Edits to a minibinder against an Alphaproteobacteria metal-binding protein

The target was a metal-binding protein from Alphaproteobacteria.

Target sequence: MMSKRTTFLAGALALLSTTAMAAETVEMFSTSGCGCCIGWMKHLEEAGFEVSNENLAMADLYAKKTGAGLKPGQTSCHTGFVGGYVVEGHVPAAEVKRLLTEKPNAIGLAVPDMPAGSPGMGTSDEPYEVLLVARDGTSTVFARYPK

Starting binder: SRERERYSRERRRAAEFFEEFERQFEEFQRQAERQGLSPPEAFRIMREMWRAMQRFYERFYERQQQ

Here is the predicted structure of the unmutated complex.
Amino acid sequence: MMSKRTTFLAGALALLSTTAMAAETVEMFSTSGCGCCIGWMKHLEEAGFEVSNENLAMADLYAKKTGAGLKPGQTSCHTGFVGGYVVEGHVPAAEVKRLLTEKPNAIGLAVPDMPAGSPGMGTSDEPYEVLLVARDGTSTVFARYPK
Amino acid sequence: SRERERYSRERRRAAEFFEEFERQFEEFQRQAERQGLSPPEAFRIMREMWRAMQRFYERFYERQQQ
Repeated sequence: MMSKRTTFLAGALALLSTTAMAAETVEMFSTSGCGCCIGWMKHLEEAGFEVSNENLAMADLYAKKTGAGLKPGQTSCHTGFVGGYVVEGHVPAAEVKRLLTEKPNAIGLAVPDMPAGSPGMGTSDEPYEVLLVARDGTSTVFARYPK
Repeated sequence: SRERERYSRERRRAAEFFEEFERQFEEFQRQAERQGLSPPEAFRIMREMWRAMQRFYERFYERQQQ
């Protein structure tokens, strides 16, 4: 009777099913009426993220930015949190995925300002950088856009 | 407590500024739709409005760090 070896093969397939990763939810905070923020949220959703959006008064939003360790010059119109990282501004979904794969020792990513052509800001050839923000508030270039 | 009162007034003034900015920002969006501004034109103006607000916030932040 060969049924015991069939049970062993079924066990191997179960290993593939036990690695269901927790769905990554991006918690986005913005002010009301931010149309470009909604465009960024949609960009992330199309890339497979779940996104929650909470509207805050601007003062409370900026308190979250400083609480996350962001410095002036690193901020944008909205702030996201995912996987224990801050994701500030119009960060391309590919870089958010790269962040979560590499898991650098950092507070997160930032796209300062609202560069034309960044996700949610329409199409443009304006160059912009995605910054990796270290725990001491310094930053380095994580990616350059457009590609 | 005088320092605490000054801090409280500065936070209240900042909150009032942000609330007014938010009202103006939302009104601009409605006006842009009514006037038929293209999305790129509307975004450019919103970016300039945000930059003006950001300059105010940065000065407020610097005062909090001193």

All structures and binding changes here came from computational assessment of predicted interfaces, and none was measured.

The first candidate, E22Y/R51M, ranked far worse than the starting design, which remained the reference. On binder helix 1, Glu22 had hydrogen-bonded to the backbone of target Met58, while Arg51 on helix 2 had formed a salt bridge with target Asp113. Methionine cannot supply that charge, and tyrosine may have been too bulky, but the candidate could not be placed reliably enough to check either explanation.

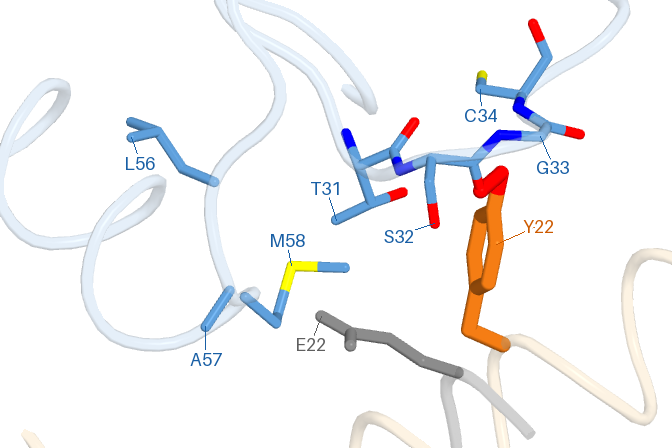
E22Y, with the old side chain in gray, the new one in orange and target residues including Ala57 and Met58 in blue. Dashes in these pictures mark polar contacts in a single prediction; only those that persist from model to model count as bonds in the text.

Predicted affinity decreased with R47K/W50N, both on helix 2. Binder Arg47 had formed salt bridges with target Asp113 and Glu126; lysine lost both, though it still hydrogen-bonded to the backbone of target Met114. Binder Trp50 had covered target Thr75, Ser76, Cys77, Asp113 and Met114. The smaller asparagine hydrogen-bonded to Asp113 but covered less of that patch. Either loss could have contributed.

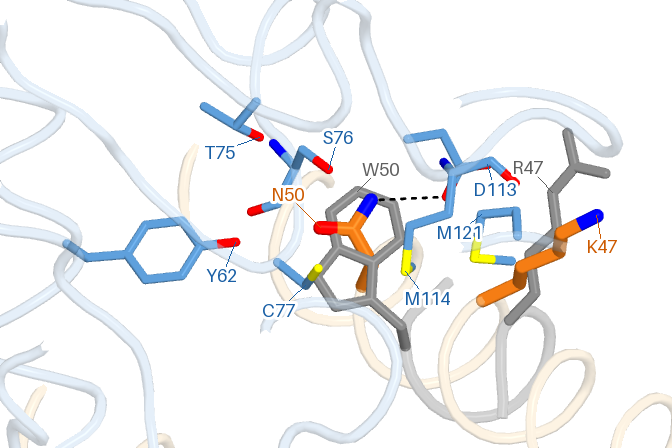
W50N and R47K beside target Ser76, Cys77, Asp113 and Met114.

F25M/R51T/E58L was a poorer predicted binder than the reference. Binder Thr51, short and uncharged, hardly reached target Asp113, and binder Arg47 lost its salt bridge to that residue too. The other edits changed little locally: Met25 only grazed target Gly33, as phenylalanine had, and Leu58 still rested on target Pro72. Lost charge pairing seemed the likeliest cost.

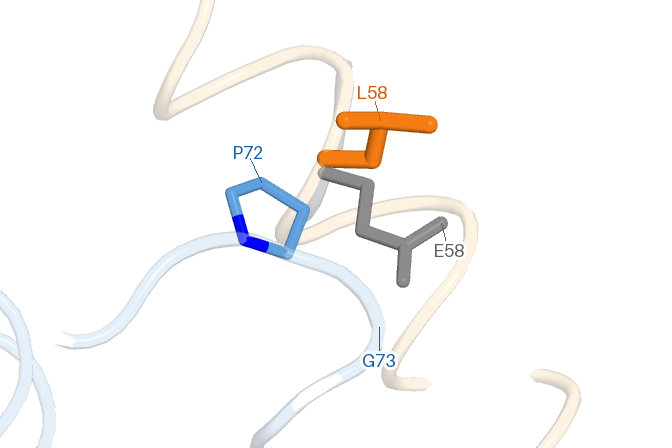
E58L beside target Pro72 and Gly73.

E26T/W50Q was predicted to diminish binding. On binder helix 1, Glu26 had hydrogen-bonded to target Ser32, which the shorter threonine might not reach. Glutamine at position 50 removed the broad ring that had lain across target Thr75 to Cys77. The modelled complex was too uncertain to show what either replacement touched.

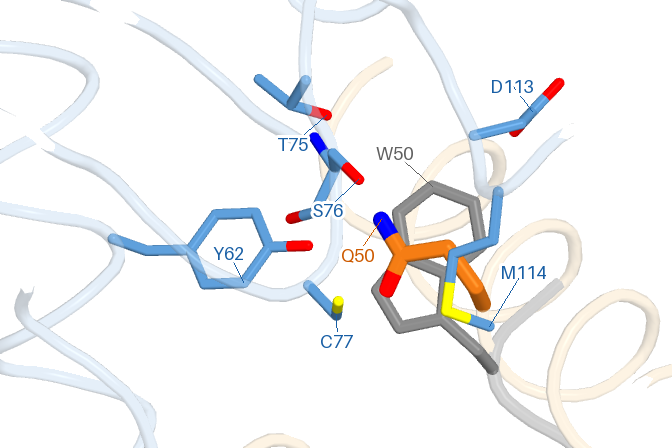
W50Q with target Thr75, Ser76, Cys77 and Met114.

The helix 2 pair M46I/W50I ranked worse. Binder Met46 had only brushed target Met114, whereas Trp50 had made extensive contact there and around target Ser76. No dependable pose emerged. Isoleucine kept both sites nonpolar, so the problem may have been its compact, branched shape, which cannot reproduce a flat tryptophan ring.

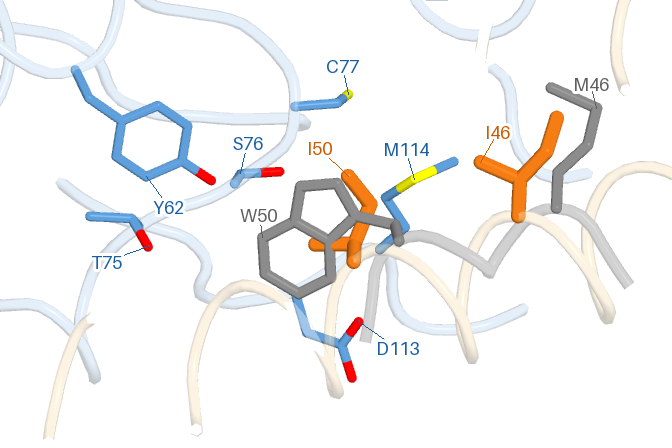
W50I and M46I near target Ser76, Cys77 and Met114.

With E22D/Q29A, predicted affinity increased. Binder Asp22, one carbon shorter than glutamate, kept the hydrogen bond to the backbone of target Met58 and also nestled against target Ala57 and Met58. Further along helix 1, Ala29 gave up glutamine's hydrogen bond to target Gly33 but stayed in contact with it. Binder Phe25 and Glu26 gained packing against target Cys34 and Ser32, respectively, suggesting that shorter side chains let the helix fit this loop more closely. Both edits were carried into the new reference.

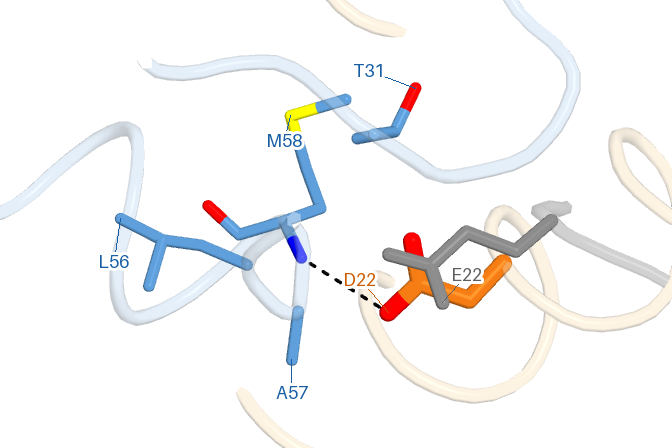
E22D beside target Thr31, Leu56, Ala57 and Met58.

Against that reference, F43Q/M53A ranked far worse. On helix 2, binder Phe43 had lain against target Gly35, Cys36 and Met121; glutamine kept Met121 and hydrogen-bonded to the backbone of target Gly120. Binder Met53 had reached target Met58 and Tyr62, but alanine scarcely touched Tyr62. Binder Arg47 also lost its salt bridges, so reducing nonpolar bulk at both sites may have unsettled the helix between them.

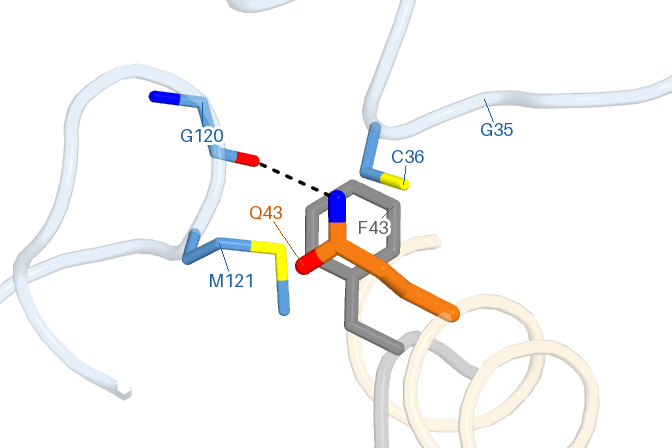
F43Q with target Gly35, Cys36, Gly120 and Met121.

F43Q/W50N left predicted affinity about unchanged and was not kept. Binder Gln43 again bonded to the backbone of target Gly120, while Asn50 retained target Cys77 and Met114 but let go of Thr75 and Ser76. Binder Met46 and Arg51 gained packing on target Met114 and Asp113, respectively. That may have compensated, although the contacts did not clearly explain why losing both aromatic rings was tolerated.

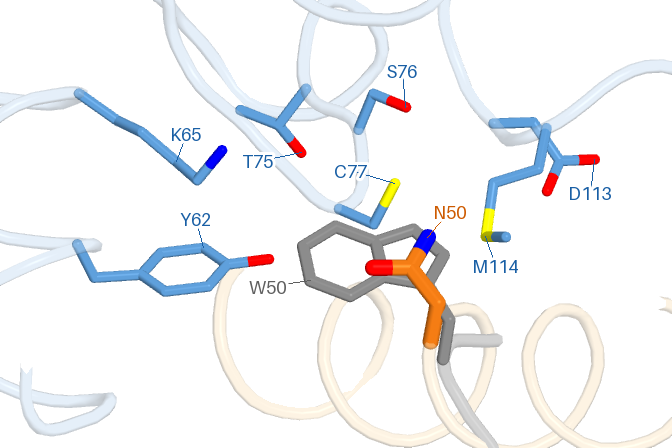
W50N among target Thr75, Ser76, Cys77 and Met114.

F25M/M53A was a much poorer predicted binder. Binder Met25 touched target Gly33 where phenylalanine had touched Cys34, and Ala53 again gave up methionine's packing on target Met58 and Tyr62. Binder Arg47 lost its salt bridge to target Glu126, and binder Gln54 its hydrogen bond to target Tyr62. The repeated decline suggested that alanine was too small at position 53, though that edit was not tested alone.

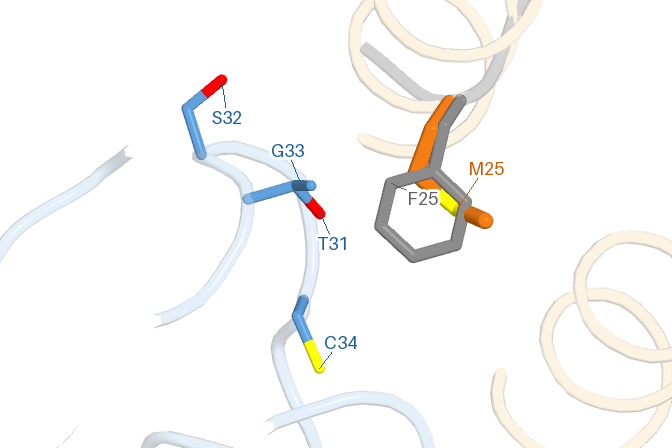
F25M beside target Thr31, Ser32, Gly33 and Cys34.

Predicted affinity decreased sharply with D22N/F25M. Asparagine resembles aspartate in size but is neutral and can donate hydrogen bonds. Binder Asn22 left target Ala57 and Met58 and bonded instead to target Thr31, Ser32 and the Gly33 backbone. Meanwhile binder Met25 only skimmed Gly33, and Ala29 lost its packing there. The new hydrogen bonds apparently did not make up for the lost fit.

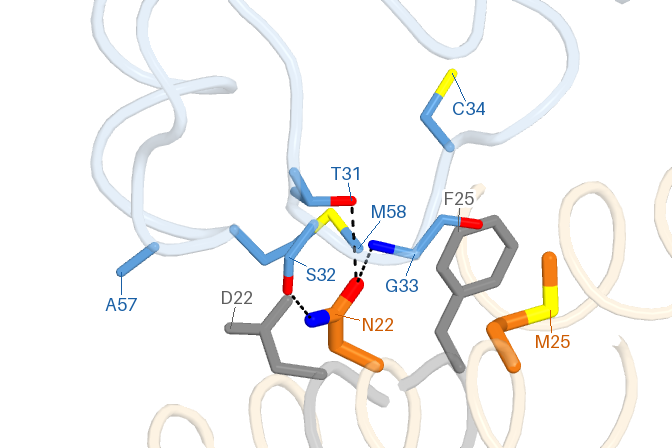
D22N and F25M with target Thr31 to Cys34, Ala57 and Met58.

F18N/D22A ranked far worse than the reference. On helix 1, binder Phe18 had covered target Met58, Ala59 and Tyr62, a largely nonpolar surface suited to an aromatic ring. Asparagine offers little comparable packing, and alanine cannot replace the side-chain hydrogen bond of binder Asp22. The edits probably removed much of the hold around target Met58, but the candidate's placement was uncertain.

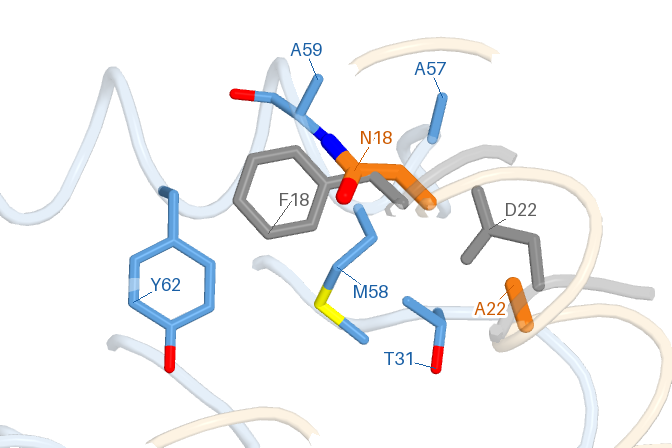
F18N and D22A near target Ala57, Met58, Ala59 and Tyr62.

D22W/F43Y/E58R was predicted to diminish binding greatly. It put a large ring where binder Asp22 had fitted against target Ala57 and Met58, added a hydroxyl to the ring facing target Cys36 and Met121, and reversed the charge beside target Pro72. Crowding at position 22 was plausible, but no trustworthy pose was available to support it, and the edits could not be separated.

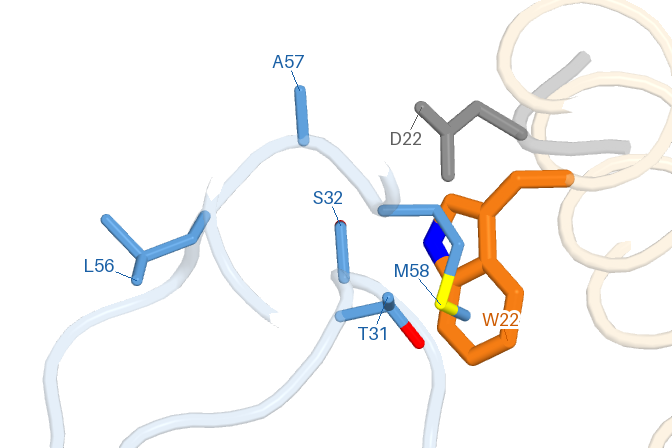
D22W laid onto the earlier design's pose, beside target Leu56, Ala57 and Met58.

F43L/R47K made a poorer predicted binder. Binder Leu43 still touched target Cys36 and Met121 but no longer Gly35. Binder Lys47 kept the hydrogen bond to the backbone of target Met114 but again lacked the salt bridges to target Asp113 and Glu126. Positive charge alone seemed insufficient here, perhaps because arginine's broad guanidinium group can engage several partners at once.

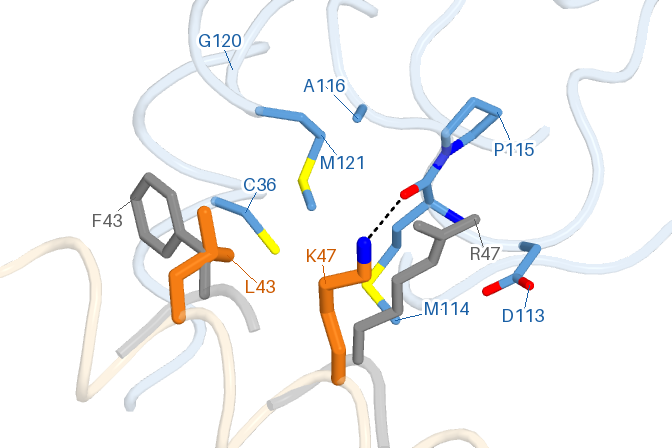
R47K and F43L with target Cys36, Asp113, Met114 and Met121.

F25V/Y57M/E58I was predicted to boost binding and became the reference. Binder Val25 sat against target Gly33 rather than Cys34. Toward the end of helix 2, Met57 stayed on target Tyr62 while giving up tyrosine's hydrogen bond to target Thr66, and Ile58 touched target Gly73 as well as Pro72. Binder Gln54 gained a hydrogen bond to the backbone of target Thr75. Nonpolar packing around the proline ring may have helped, but the gain belonged to the edits jointly.

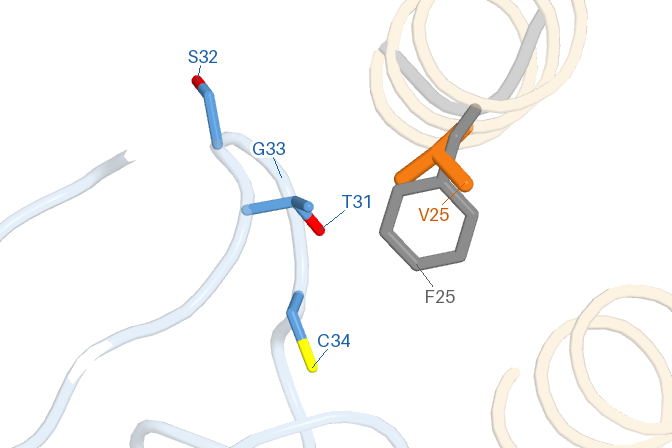
F25V beside target Thr31, Ser32, Gly33 and Cys34.

D22S/F43Q ranked far worse than this new reference. Binder Ser22 preserved the hydrogen bond to the backbone of target Met58 but not aspartate's packing on Ala57 and Met58. Binder Gln43 traded contact with target Cys36 for a bond to the backbone of target Gly120. Both new residues thus found polar partners, which suggested that the lost packing mattered more.

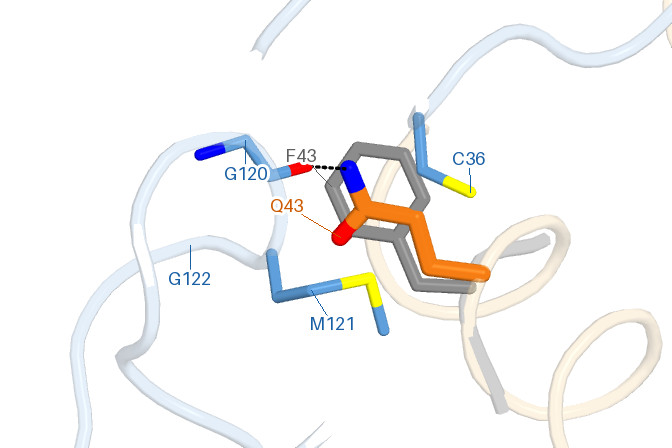
F43Q near target Cys36, Gly120, Met121 and Gly122.

V25M/M46E was a better predicted binder, and both edits entered the reference. Binder Met25 reached target Cys34, while Glu46 exchanged methionine's contact with target Met114 for hydrogen bonds to the backbone of target Gly35 and Cys36. Backbone NH groups at the start of a helix are often free to bind a carboxylate, which may explain the fit. Met25 had also appeared in three poorer candidates, so its value could not be judged apart from its companions.

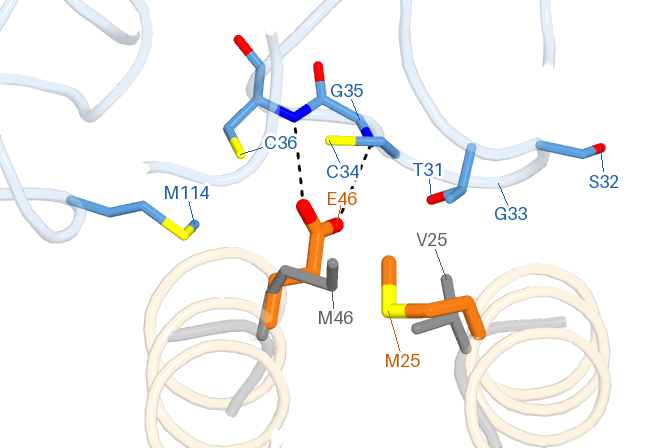
M46E and V25M with target Gly33, Cys34, Gly35, Cys36 and Met114.

When F43Q/M53A was applied to the updated reference, predicted affinity decreased steeply. Binder Gln43 again bonded to target Gly120 at the expense of packing on Gly35 and Cys36, and Ala53 hardly reached target Met58. Binder Met25, Glu26 and Ala29 also lost their packing along target Ser32 to Cys34, so the disturbance seemed to spread from helix 2 to helix 1.

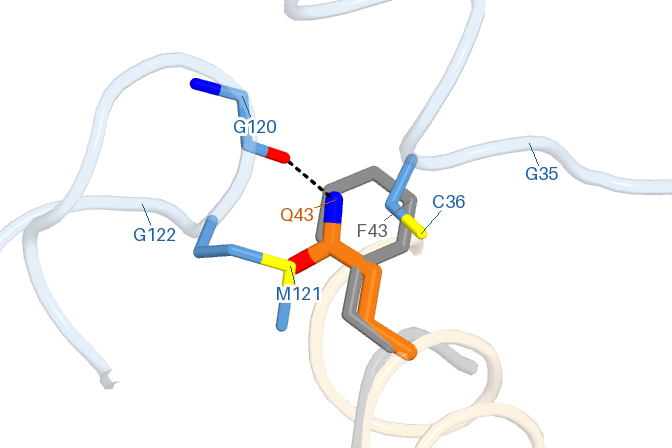
F43Q beside target Gly35, Cys36 and Gly120 to Gly122.

F43Q/M57Y was a far poorer predicted binder. Binder Gln43 made the same exchange as before, and the restored Tyr57 touched target Tyr62 and Pro72 but missed Thr75, which methionine had reached in the reference. Binder Arg47 lost its salt bridge to target Asp113, and binder Met25 left target Cys34. New hydrogen bonds from binder Glu26 and Gln54 apparently could not offset those losses.

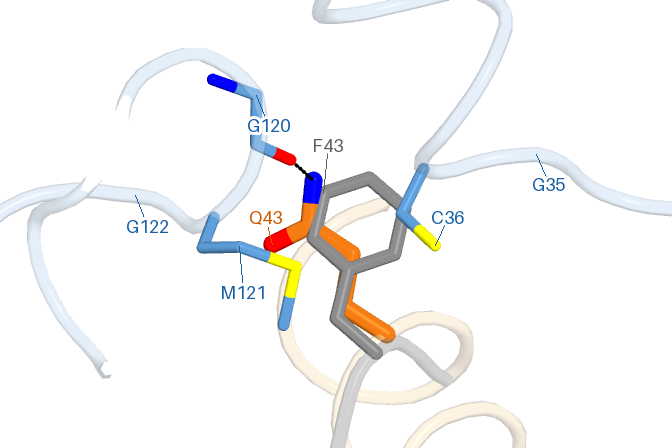
F43Q among target Gly35, Cys36, Gly120 and Met121.

On this reference, F43Q/W50N ranked about the same and was not adopted. Binder Gln43 once more bonded to target Gly120. Binder Asn50 lost tryptophan's contacts with target Met58 and Thr75, but kept Ser76, Cys77 and Met114 and added a hydrogen bond to the Cys77 backbone. F43Q had now been tolerated twice, only alongside W50N, which suggested compensation between the sites. The new bond could not be the whole reason, since it was absent the first time.

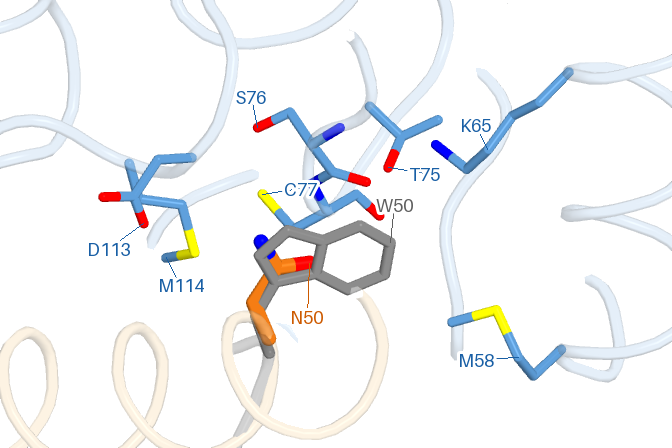
W50N with target Met58, Thr75, Ser76, Cys77 and Met114.

The best design overall carried E22D/F25M/Q29A/M46E/Y57M/E58I. It ranked far better than the start, and its interface was predicted with confidence.

Final binder: SRERERYSRERRRAAEFFEEFDRQMEEFARQAERQGLSPPEAFRIEREMWRAMQRFMIRFYERQQQ

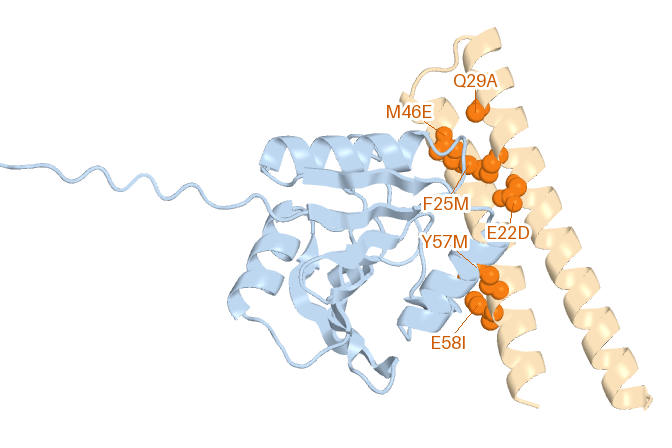
The final complex, with the target in pale blue, the binder in pale orange and side chains that differ from the start as orange spheres.

Taken together, the predictions favored close nonpolar packing with well-placed polar groups, although edits always came in groups and preferences at single positions remained inferences. On binder helix 1, they favored aromatic Phe18 and Phe21 against target Met58, with a short, acidic Asp22 both packing there and bonding to the backbone. Flexible Met25, Glu26 and small Ala29 lined the target loop from Ser32 to Cys34.

On binder helix 2, they favored Phe43 against target Cys36 and Met121, an acidic Glu46 at the backbone of target Gly35 and Cys36, and arginines at 47 and 51 for target Asp113, with Arg47 also reaching Glu126. Binder Trp50 supplied broad packing around target Cys77 and Met114, and Gln54 bonded to the target backbone. Nonpolar Met53, Met57 and Ile58 covered target Met58, Tyr62 and Pro72, supported by binder Phe60 and Tyr61.

The predictions disfavored candidates that replaced binder Asp22 with a neutral residue of any size tried, removed Phe18 or either interface arginine, or cut Met53 to alanine. They also argued against replacing Phe43 or Trp50, except as the Gln43 and Asn50 pair, which was tolerated but brought no predicted gain.